Mutational analysis of a nanobody designed against a Bacillales DUF458 domain-containing protein

The starting design is a 126-residue nanobody that rests its three CDR loops on helices, strands and loops of its target, a DUF458 domain-containing protein from Bacillales. Every structure and effect described here is computed rather than measured.

Target sequence: MATTHPLEFRNTTERGLSLNMVHERILHFMRLDTQATYKFIIGTDCQVHPGHTKFITGIVIQRMGKGAWACYRQVIVQRALHSIREKLSMETALSEEIAMFFDESKRRSMEDIVLPNVYQGASFDMYIHIDAGDDRNKNRTAKYVQEMISRVETMGMVPVIKPDCYVASSYANRYSKTPFYSVYDSQEVMENGLQDNMEPLVRSDPSDHSS

Starting binder, numbered sequentially: QVQLVESGGGLVQAGDSLRLSCAASGRTSSNYLSGWFRQALGKEREFVAVITWRGGTTYYTDSVKGRFTISRDNAKNTVYLQMNSLKPEDTAVYYCARGKYASLGRAIQPDAYDYWGQGTQVTVSS

The predicted pose of the binder on its target:
């Protein structure tokens, strides 16, 4: 692998999140409303910079119509990746790594939160967003996208491509395009990293974050 | 695609047990939902049970809870429905189904499922 990285996630309110801590935060967020419809979404985007390629993987748990909790992880590859296929394959691999961590047991823990209320409309759905389009006239990625879709489907999650892949195309892209020197200016509204629909005081540590 | 073949149906007495099997062939690695539905004569197809990807979650309609058990053998690509303490009202054609996408909230709705078996008759006499 061209990189070795800890599985550390962050958002605007927290840093140093391991994947186990991310799982715990997702469960906490979902337990605040067990009758809602939830989307669990993984998405990776990258930007090529001089001498390196920056990948951002976002993890989002969205309560439909009632906000979200989100975090992201950065991976730096120490060369500029120019191949469209190589970039998409790496984005997909980084998302797959996260999906593999959320194994059967962890998925069950999230599903069990809404399961008593599925007849009342509660739901939990899992997606991997791929920043690629399938229109040969508009998207340079079109010839590779079916390979990435097939890979995502083997993970038991729904592939979503352009134009609806907003965790990759918007959330992750926000951080992948920012050069390192500007992370101090990331005083974002808490919506990027913390959703609070019920009890704001129970979910926040007062620590500051930068991205 | 995916082809599903049910087996194990038959005629039994109230109180008896049956085990239904659903063998799948084709590309099944992406199927998130594996479910059983049933259709009694003159009624709409109704949800019975679901098991999610690699056996993560099971869920049952209230009328079979505690009597029926859904399980899967991932190596054999087979889903089972163990039906205990059968009642005459369990009489129906039982269908297995597979859903390609993760949609737990729609697991009780037939339209969440992309592939269906031919059905197997279960008849429970008093």
């Amino acid at each position: 692998m061209a990189t070795t990285h800890p599985l550390e996630f962050r958002n605007t309110t927290e840093r140093g999140l391991s994947l186990n801590m991310v799982h715990e935060r997702i469960l906490h967020f979902m337990r605040l409303d067990t009758q809602a419809t939830y989307k669990f979404i993984i998405g990776t985007d990258c930007q090529v910079h001089p001498g390196h390629t920056k990948f951002i993987t976002g993890i989002v748990i969205q309560r439909m119509g009632k906000g979200a909790w989100a975090c992201y992880r950065q991976v730096i590859v120490q060369r500029a990746l120019h191949s469209i296929r190589e970039k998409l394959s790496m984005e997909t691999a980084l998302s797959e790594e996260i999906a593999m961590f959320f194994d059967e047991s962890k998925r069950r823990s999230m599903e069990d939160i809404v399961l008593p209320n599925v007849y009342q409309g509660a739901s939990f759905d899992m997606y991997i967003h791929i920043d690629a389009g399938d229109d040969r006239n508009k998207n340079r990625t079109a010839k590779y996208v079916q390979e990435m879709i097939s890979r995502v489907e083997t993970m038991g999650m729904v592939p979503v491509i352009k134009p609806d892949c907003y965790v990759a195309s918007s959330y992750a892209n926000r951080y992948s395009k920012t050069p390192f020197y500007s992370v101090y200016d990331s005083q974002e509204v808490m919506e990027n990293g913390l959703q609070d629909n019920m009890e704001p005081l129970v979910r926040s540590d007062p620590s500051d974050h930068s991205s | 695609q995916v082809q599903l073949v049910e087996s194990g149906g038959g005629l039994v007495q109230a109180g008896d047990s049956l085990r239904l099997s659903c063998a799948a062939s084709g590309r099944t690695s992406s199927n998130y939902l594996s479910g059983w539905f049933r259709q009694a004569l003159g009624k709409e197809r109704e949800f019975v049970a679901v098991i999610t990807w690699r056996g993560g979650t099971t869920y049952y309609t209230d009328s079979v809870k505690g009597r029926f058990t859904i399980s899967r053998d991932n190596a054999k690509n087979t889903v089972y429905l163990q039906m205990n303490s059968l009642k005459p009202e369990d009489t129906a054609v039982y269908y297995c189904a597979r859903g390609k996408y993760a949609s737990l909230g729609r697991a009780i709705q037939p339209d969440a499922y992309d592939y269906w078996g031919q059905g197997t008759q279960v008849t429970v006499s008093s």

In CDR1, Ser30 and Tyr32 lie against target Glu153 and Gly156. In CDR2, Arg54 meets target Glu104 and Tyr59 covers target Leu115 and Val118, while framework Thr61 hydrogen-bonds to target Tyr119. In CDR3, Lys100 forms a salt bridge with target Glu153, Tyr101 rests on target Val158 and Pro159, Leu104 on target Glu111 and Leu115, and Ile108 on target Val118 and Tyr119. All mutations are in the binder, and each candidate is built from and compared with the current lead.

(1) Thr57→Ser alters a CDR2 residue that grazes target Arg108. The mutation is predicted to stabilize the complex, and this candidate becomes the current lead. Ser57 lies against target Glu104 and hydrogen-bonds to it through the binder backbone. Removing the methyl group may let the loop settle closer to this helix.

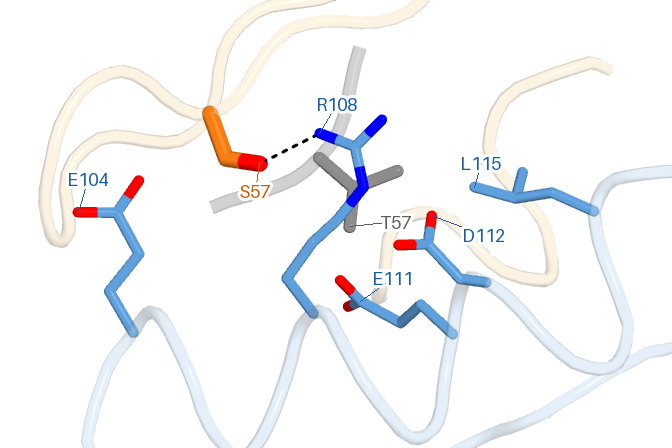
Thr57→Ser beside target Glu104, Arg108 and Glu111, with the old side chain gray, the new one orange and target residues blue. Dashes in these pictures mark polar contacts in a single prediction; only those that persist from model to model count as bonds in the text.

(2) Ser30→Arg in CDR1 accompanies Ser103→Lys in CDR3. In the current lead Ser30 has no persistent contact, whereas Ser103 hydrogen-bonds to the backbone of target Phe124. The pair is predicted to destabilize the complex and is dropped. Arg30 only brushes the target, and Lys103 exchanges the hydrogen bond for contact with target Asp125. The pose shifts, rearranging the CDR2 hydrogen bonds. Losing the Ser103 hydroxyl may be costly, although neither mutation is tested alone.

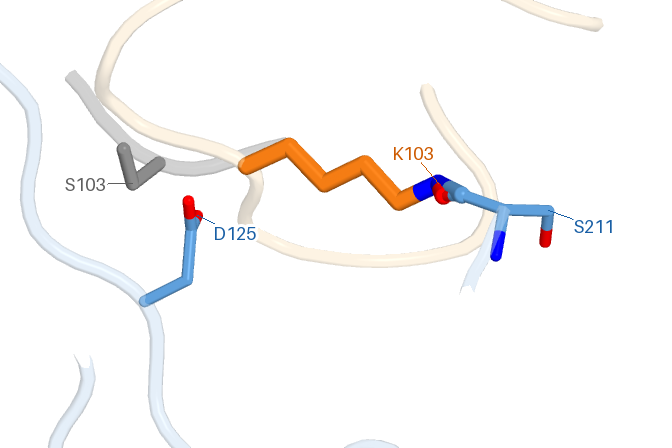
Ser103→Lys with target Asp125 and Ser211, the earlier binder superimposed on the new pose.

(3) Tyr101→Trp and Leu104→Tyr enlarge two CDR3 residues. Tyr101 hydrogen-bonds to target Glu153 and contacts target Val158 and Pro159, while Leu104 sits among target Arg108, Glu111 and Leu115. Strong destabilization is predicted, and neither mutation is kept. The candidate cannot be placed reliably on the target, so its contacts are unknown. One or both sites may lack room for a larger side chain.

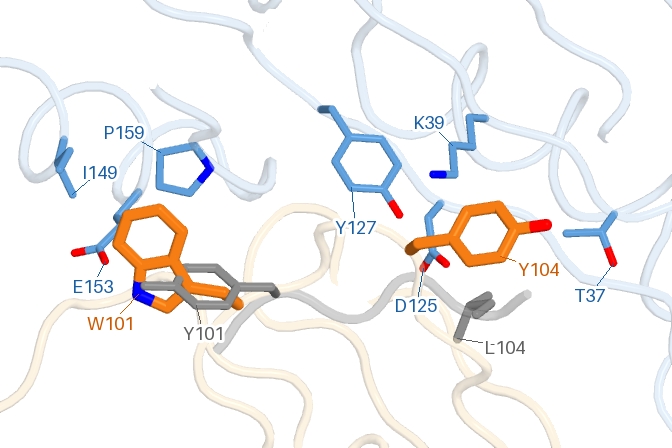
Tyr101→Trp and Leu104→Tyr overlaid on the earlier pose, with target residues including Asp125, Glu153 and Pro159.

(4) Ser30→Tyr puts an aromatic ring at a CDR1 position without a consistent partner. Predicted stability is essentially unchanged, and the current lead stands. Tyr30 reaches target Glu153, but the pose shifts: binder Thr52 and Gly55 gain hydrogen bonds as binder Ser57, Thr58 and Ser103 lose theirs. These gains and losses may cancel.

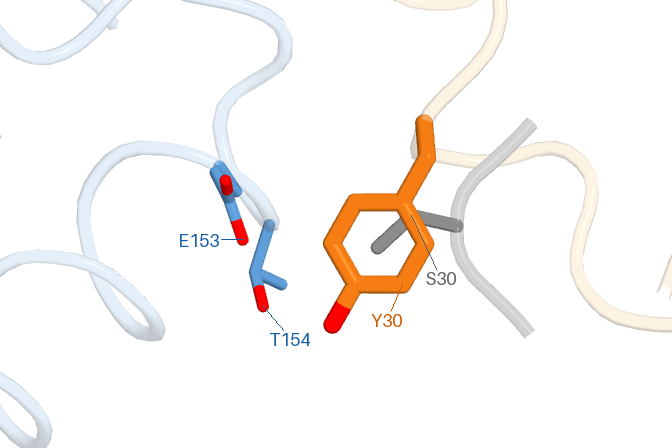
Ser30→Tyr beside target Glu153 and Thr154.

(5) Gly56→Arg and Thr58→Tyr lie in CDR2, where Gly56 skims target Glu104 and the Thr58 backbone hydrogen-bonds to target Arg108. They are predicted to destabilize the complex greatly and are discarded. Arg56 contacts target Glu104 and Tyr58 keeps the backbone bond, but binder Leu104 loses its contact with target Leu115. These modest changes do not readily explain so large an effect.

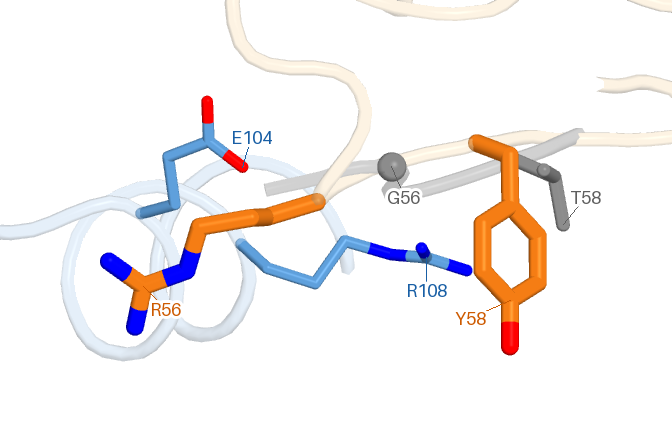
Gly56→Arg and Thr58→Tyr with target Glu104 and Arg108.

(6) This candidate combines Arg54→Pro in CDR2 with Gly105→Ser in CDR3. Arg54 lightly touches target Glu104, and Gly105 sits loosely among target Glu111, Val114, Val118 and residues 122–124. The combination is predicted to stabilize the complex, and both mutations are carried forward. Pro54 remains peripheral, but Ser105 contacts target Ser123 and hydrogen-bonds to target Glu111 and the target Phe124 backbone. Binder Tyr59 also gains contact with target Val118. Serine plausibly fills a small gap between helix and strand, though proline may contribute by stiffening CDR2.

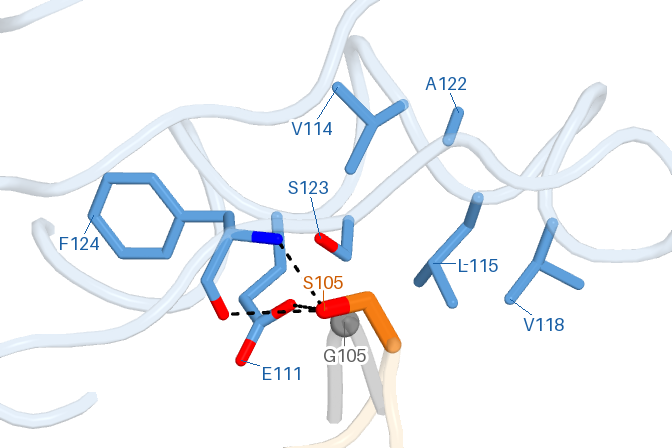
Gly105→Ser among target residues including Glu111, Ser123 and Phe124.

(7) Gly55→Pro and Tyr59→Ser both affect CDR2. Gly55 makes marginal contact with target Glu104, and Tyr59 covers target Leu115 and Val118. The prediction is a much less stable complex, so the current lead is retained. Pro55 rests against target Glu104, Ser59 has no lasting contact, and binder Ser57 and Ser105 each lose a hydrogen bond. Uncovering the hydrophobic patch is a likely cost, and proline may also distort the loop.

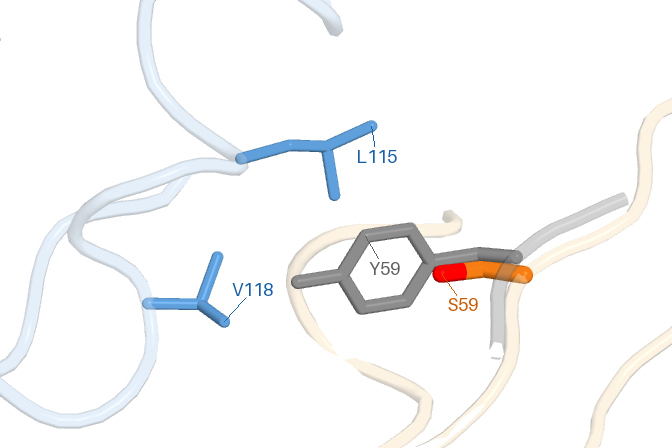
Tyr59→Ser opposite target Leu115 and Val118.

(8) Ala102→Tyr and Ile108→Val lie in CDR3. Ala102 shares a backbone-to-backbone hydrogen bond with target Gly156, and Ile108 rests on target Val118 and Tyr119. Together they are predicted to stabilize the complex, and both enter the current lead. Tyr102 keeps the backbone bond, adds a hydrogen bond to target Glu104 and lies against target Arg107, Glu111 and Met126. Val108 retains both partners, and binder Tyr101 broadens its contacts. The added packing suggests a role for Tyr102, but its effect is not separated from that of Val108.

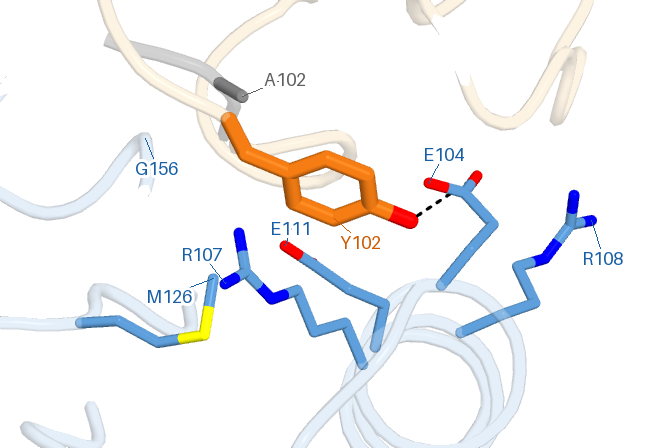
Ala102→Tyr among target residues including Glu104, Arg107, Met126 and Gly156.

(9) Thr52→Asp and Tyr59→Gln replace two CDR2 residues. Thr52 hydrogen-bonds to target Glu104, while Tyr59 lies on target Leu115 and bonds to its backbone. This candidate is predicted to destabilize the complex severely and is set aside. Asp52 places a negative charge beside target Glu104, which also loses hydrogen bonds from binder Ser57 and Tyr102. Gln59 scarcely reaches the hydrophobic patch. Charge repulsion and lost aromatic packing could both contribute.

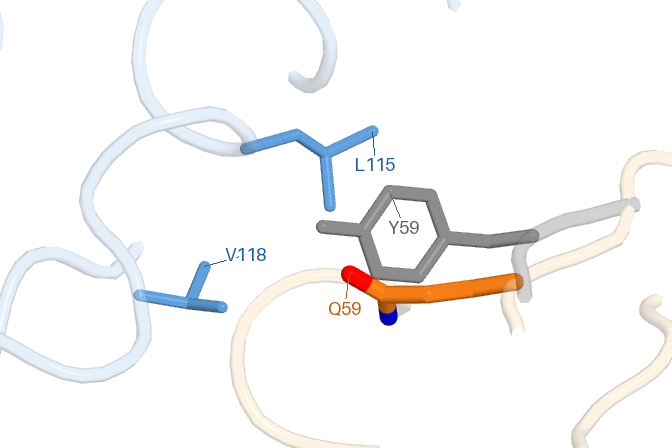
Tyr59→Gln opposite target Leu115 and Val118.

(10) Tyr32→Phe in CDR1 is paired with Val108→Tyr in CDR3. Tyr32 lies along target residues 154–156 and hydrogen-bonds to the target Thr154 backbone; Val108 contacts target Val118 and Tyr119. A less stable complex is predicted, and the pair is not retained. Phe32 preserves the packing without the bond, while Tyr108 keeps its partners and bonds to the target Val118 backbone. That gain may not offset the missing hydroxyl or the added bulk.

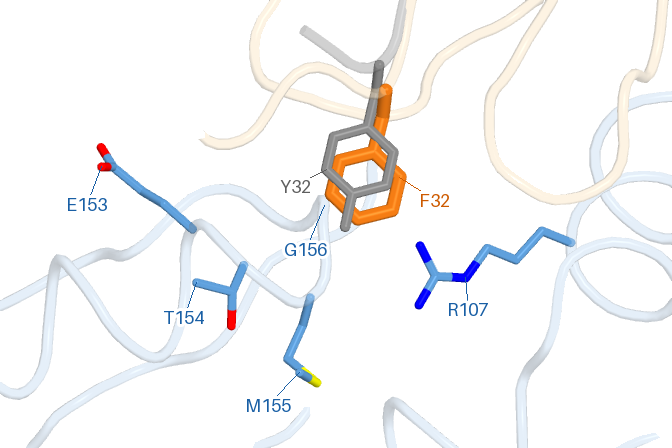
Tyr32→Phe beside target residues including Thr154, Met155 and Gly156.

(11) Val108→Ser makes the CDR3 residue facing target Val118 and Tyr119 smaller and polar. It is predicted to destabilize the complex strongly, so valine stays. No reliable pose emerges from which to read contacts, but this single mutation suggests that hydrophobic contact here helps anchor the loop.

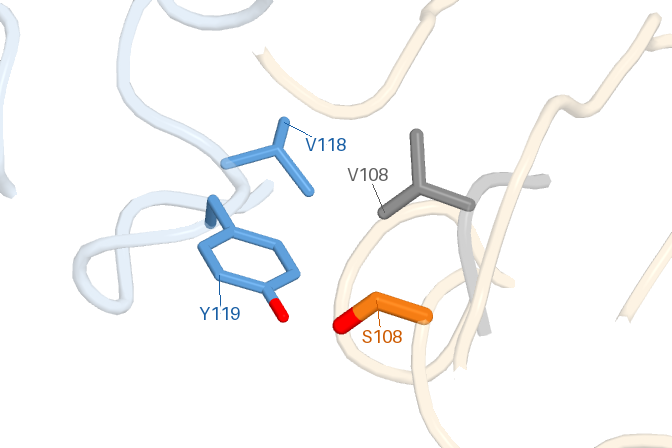
Val108→Ser with target Val118 and Tyr119.

(12) Tyr101→Arg replaces a CDR3 residue that hydrogen-bonds to target Glu153 and spreads across target residues 156–159. Destabilization is predicted, and tyrosine is kept. Arg101 forms a salt bridge with target Asp125 but retains only target Val158 of its former partners, and binder Tyr32 and Tyr102 each lose a methionine contact. The charge pair apparently cannot replace broad aromatic packing.

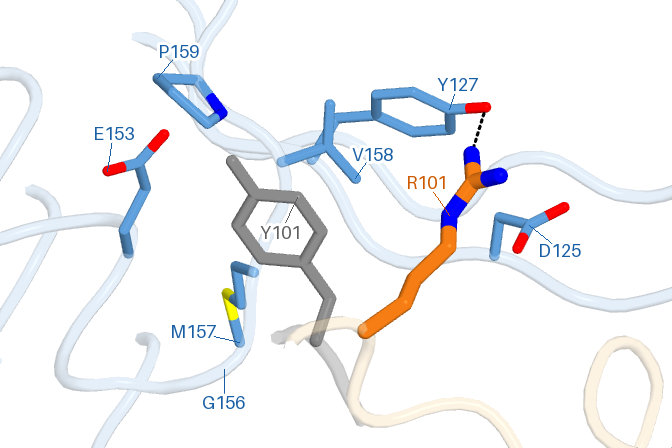
Tyr101→Arg among target residues including Asp125, Glu153, Val158 and Pro159.

(13) Ser57→Lys and Thr58→Gln lengthen adjacent CDR2 residues. Ser57 hydrogen-bonds to target Glu104 through both backbone and side chain, and the Thr58 backbone bonds to target Arg108. The mutations are predicted to destabilize the complex greatly and are dropped. Lys57 contacts target Arg108 and forms a salt bridge with target Glu111, but the original bonds disappear and Gln58 disengages. Binder Tyr32 also loses contacts. The longer side chains may unseat CDR2.

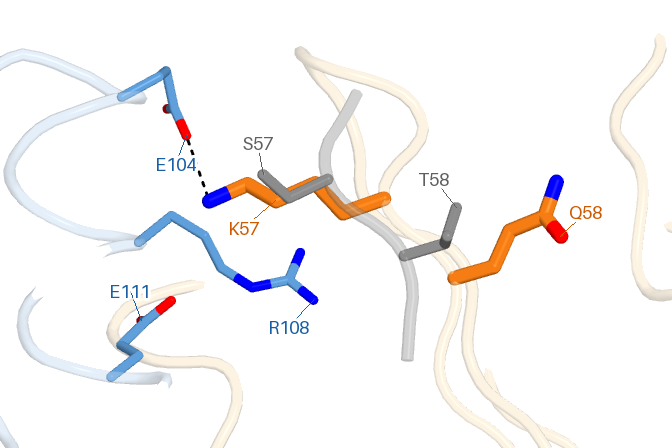
Ser57→Lys and Thr58→Gln with target Glu104, Arg108 and Glu111.

(14) Ser57→Tyr changes only the CDR2 serine bonded to target Glu104. A large loss of stability is predicted, leaving the current lead in place. Tyr57 lies against target Arg108, which loses its interactions with binder Thr58 and Leu104, and the serine's hydrogen bonds vanish. Together with the threonine and lysine results, this suggests that the position suits a very small polar residue.

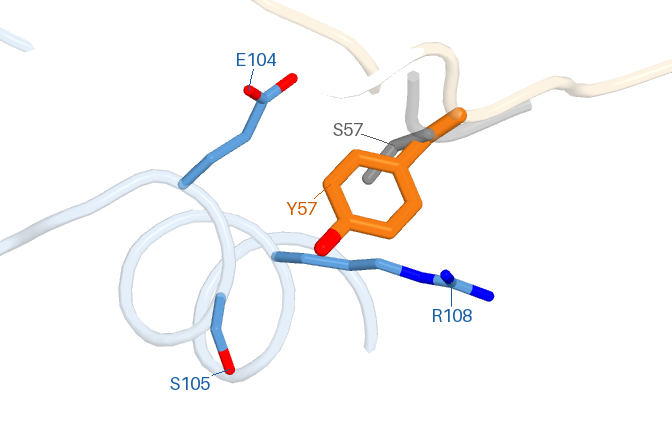
Ser57→Tyr beside Glu104, Ser105 and Arg108 of the target.

(15) Tyr102→Asn and Gln109→Arg fall in CDR3. Tyr102 engages target Glu104, Arg107, Glu111, Met126 and Gly156, whereas Gln109 has no regular partner. The pair is predicted to leave stability about the same and is not adopted. Asn102 preserves the hydrogen bonds to target Glu104 and Gly156 and adds a backbone bond to target Arg107; Arg109 remains unengaged. Polar bonding may therefore substitute for the ring, unless Arg109 compensates indirectly.

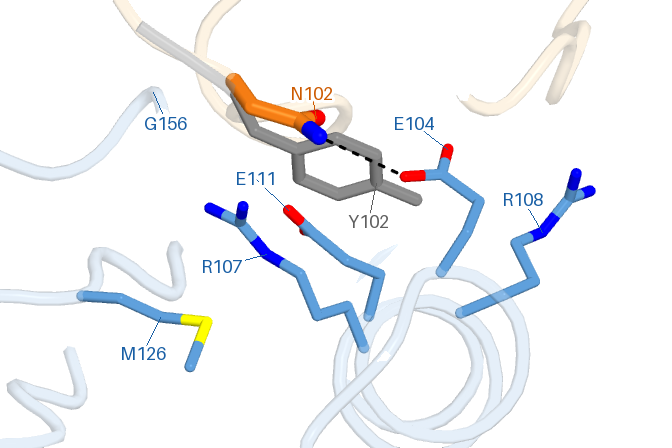
Tyr102→Asn among target residues including Glu104, Arg107 and Gly156.

(16) Ser30→Thr and Val108→Leu each add a carbon. Ser30 in CDR1 grazes target Glu153, and Val108 in CDR3 rests on target Val118 and Tyr119. They are predicted to destabilize the complex, and neither is kept. Thr30 brushes target Thr154 and Leu108 has the same partners as valine, so the contacts offer no clear explanation.

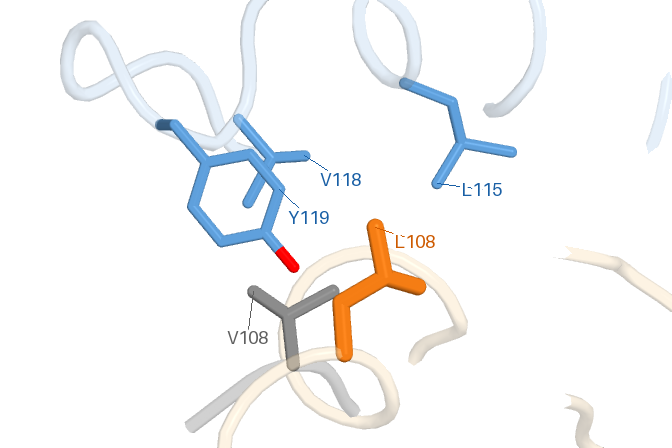
Val108→Leu with target Leu115, Val118 and Tyr119.

The best design overall is candidate 8, which carries Arg54→Pro, Thr57→Ser, Ala102→Tyr, Gly105→Ser and Ile108→Val. Its interface is modelled with confidence, and its complex is predicted to be far more stable than that of the starting design.

Final binder: QVQLVESGGGLVQAGDSLRLSCAASGRTSSNYLSGWFRQALGKEREFVAVITWPGGSTYYTDSVKGRFTISRDNAKNTVYLQMNSLKPEDTAVYYCARGKYYSLSRAVQPDAYDYWGQGTQVTVSS

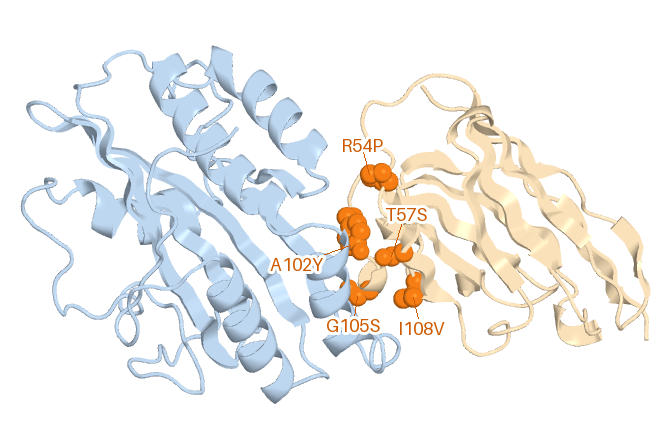
The final complex, with the target pale blue, the binder pale orange and side chains that differ from the start as orange spheres.

Against this target, the predictions favor an interface carried mainly by CDR3. They prefer tyrosine at binder position 101, across target Glu153 and residues 156–159, and a residue at 102 that can hydrogen-bond to target Glu104. Binder Leu104 covers the target helix, serines at 103 and 105 bond to the target Phe124 backbone, and a compact hydrophobic residue at 108 meets target Val118 and Tyr119. Binder Lys100 and Arg106 form salt bridges with target Glu153 and Asp125, respectively, though neither is varied.

Outside CDR3, the predictions favor small hydroxyl residues facing target Glu104, namely binder Thr52 and Ser57. They also favor tyrosines at binder positions 32 and 59, which combine packing with bonds to the target backbone. Single mutations argue against bulk at binder position 57, serine at 108 and trading the ring at 101 for a salt bridge. Paired mutations caution, less specifically, against negative charge near target Glu104, removing the ring at binder position 59, replacing the CDR2 glycines and enlarging binder residues 101 and 104 together.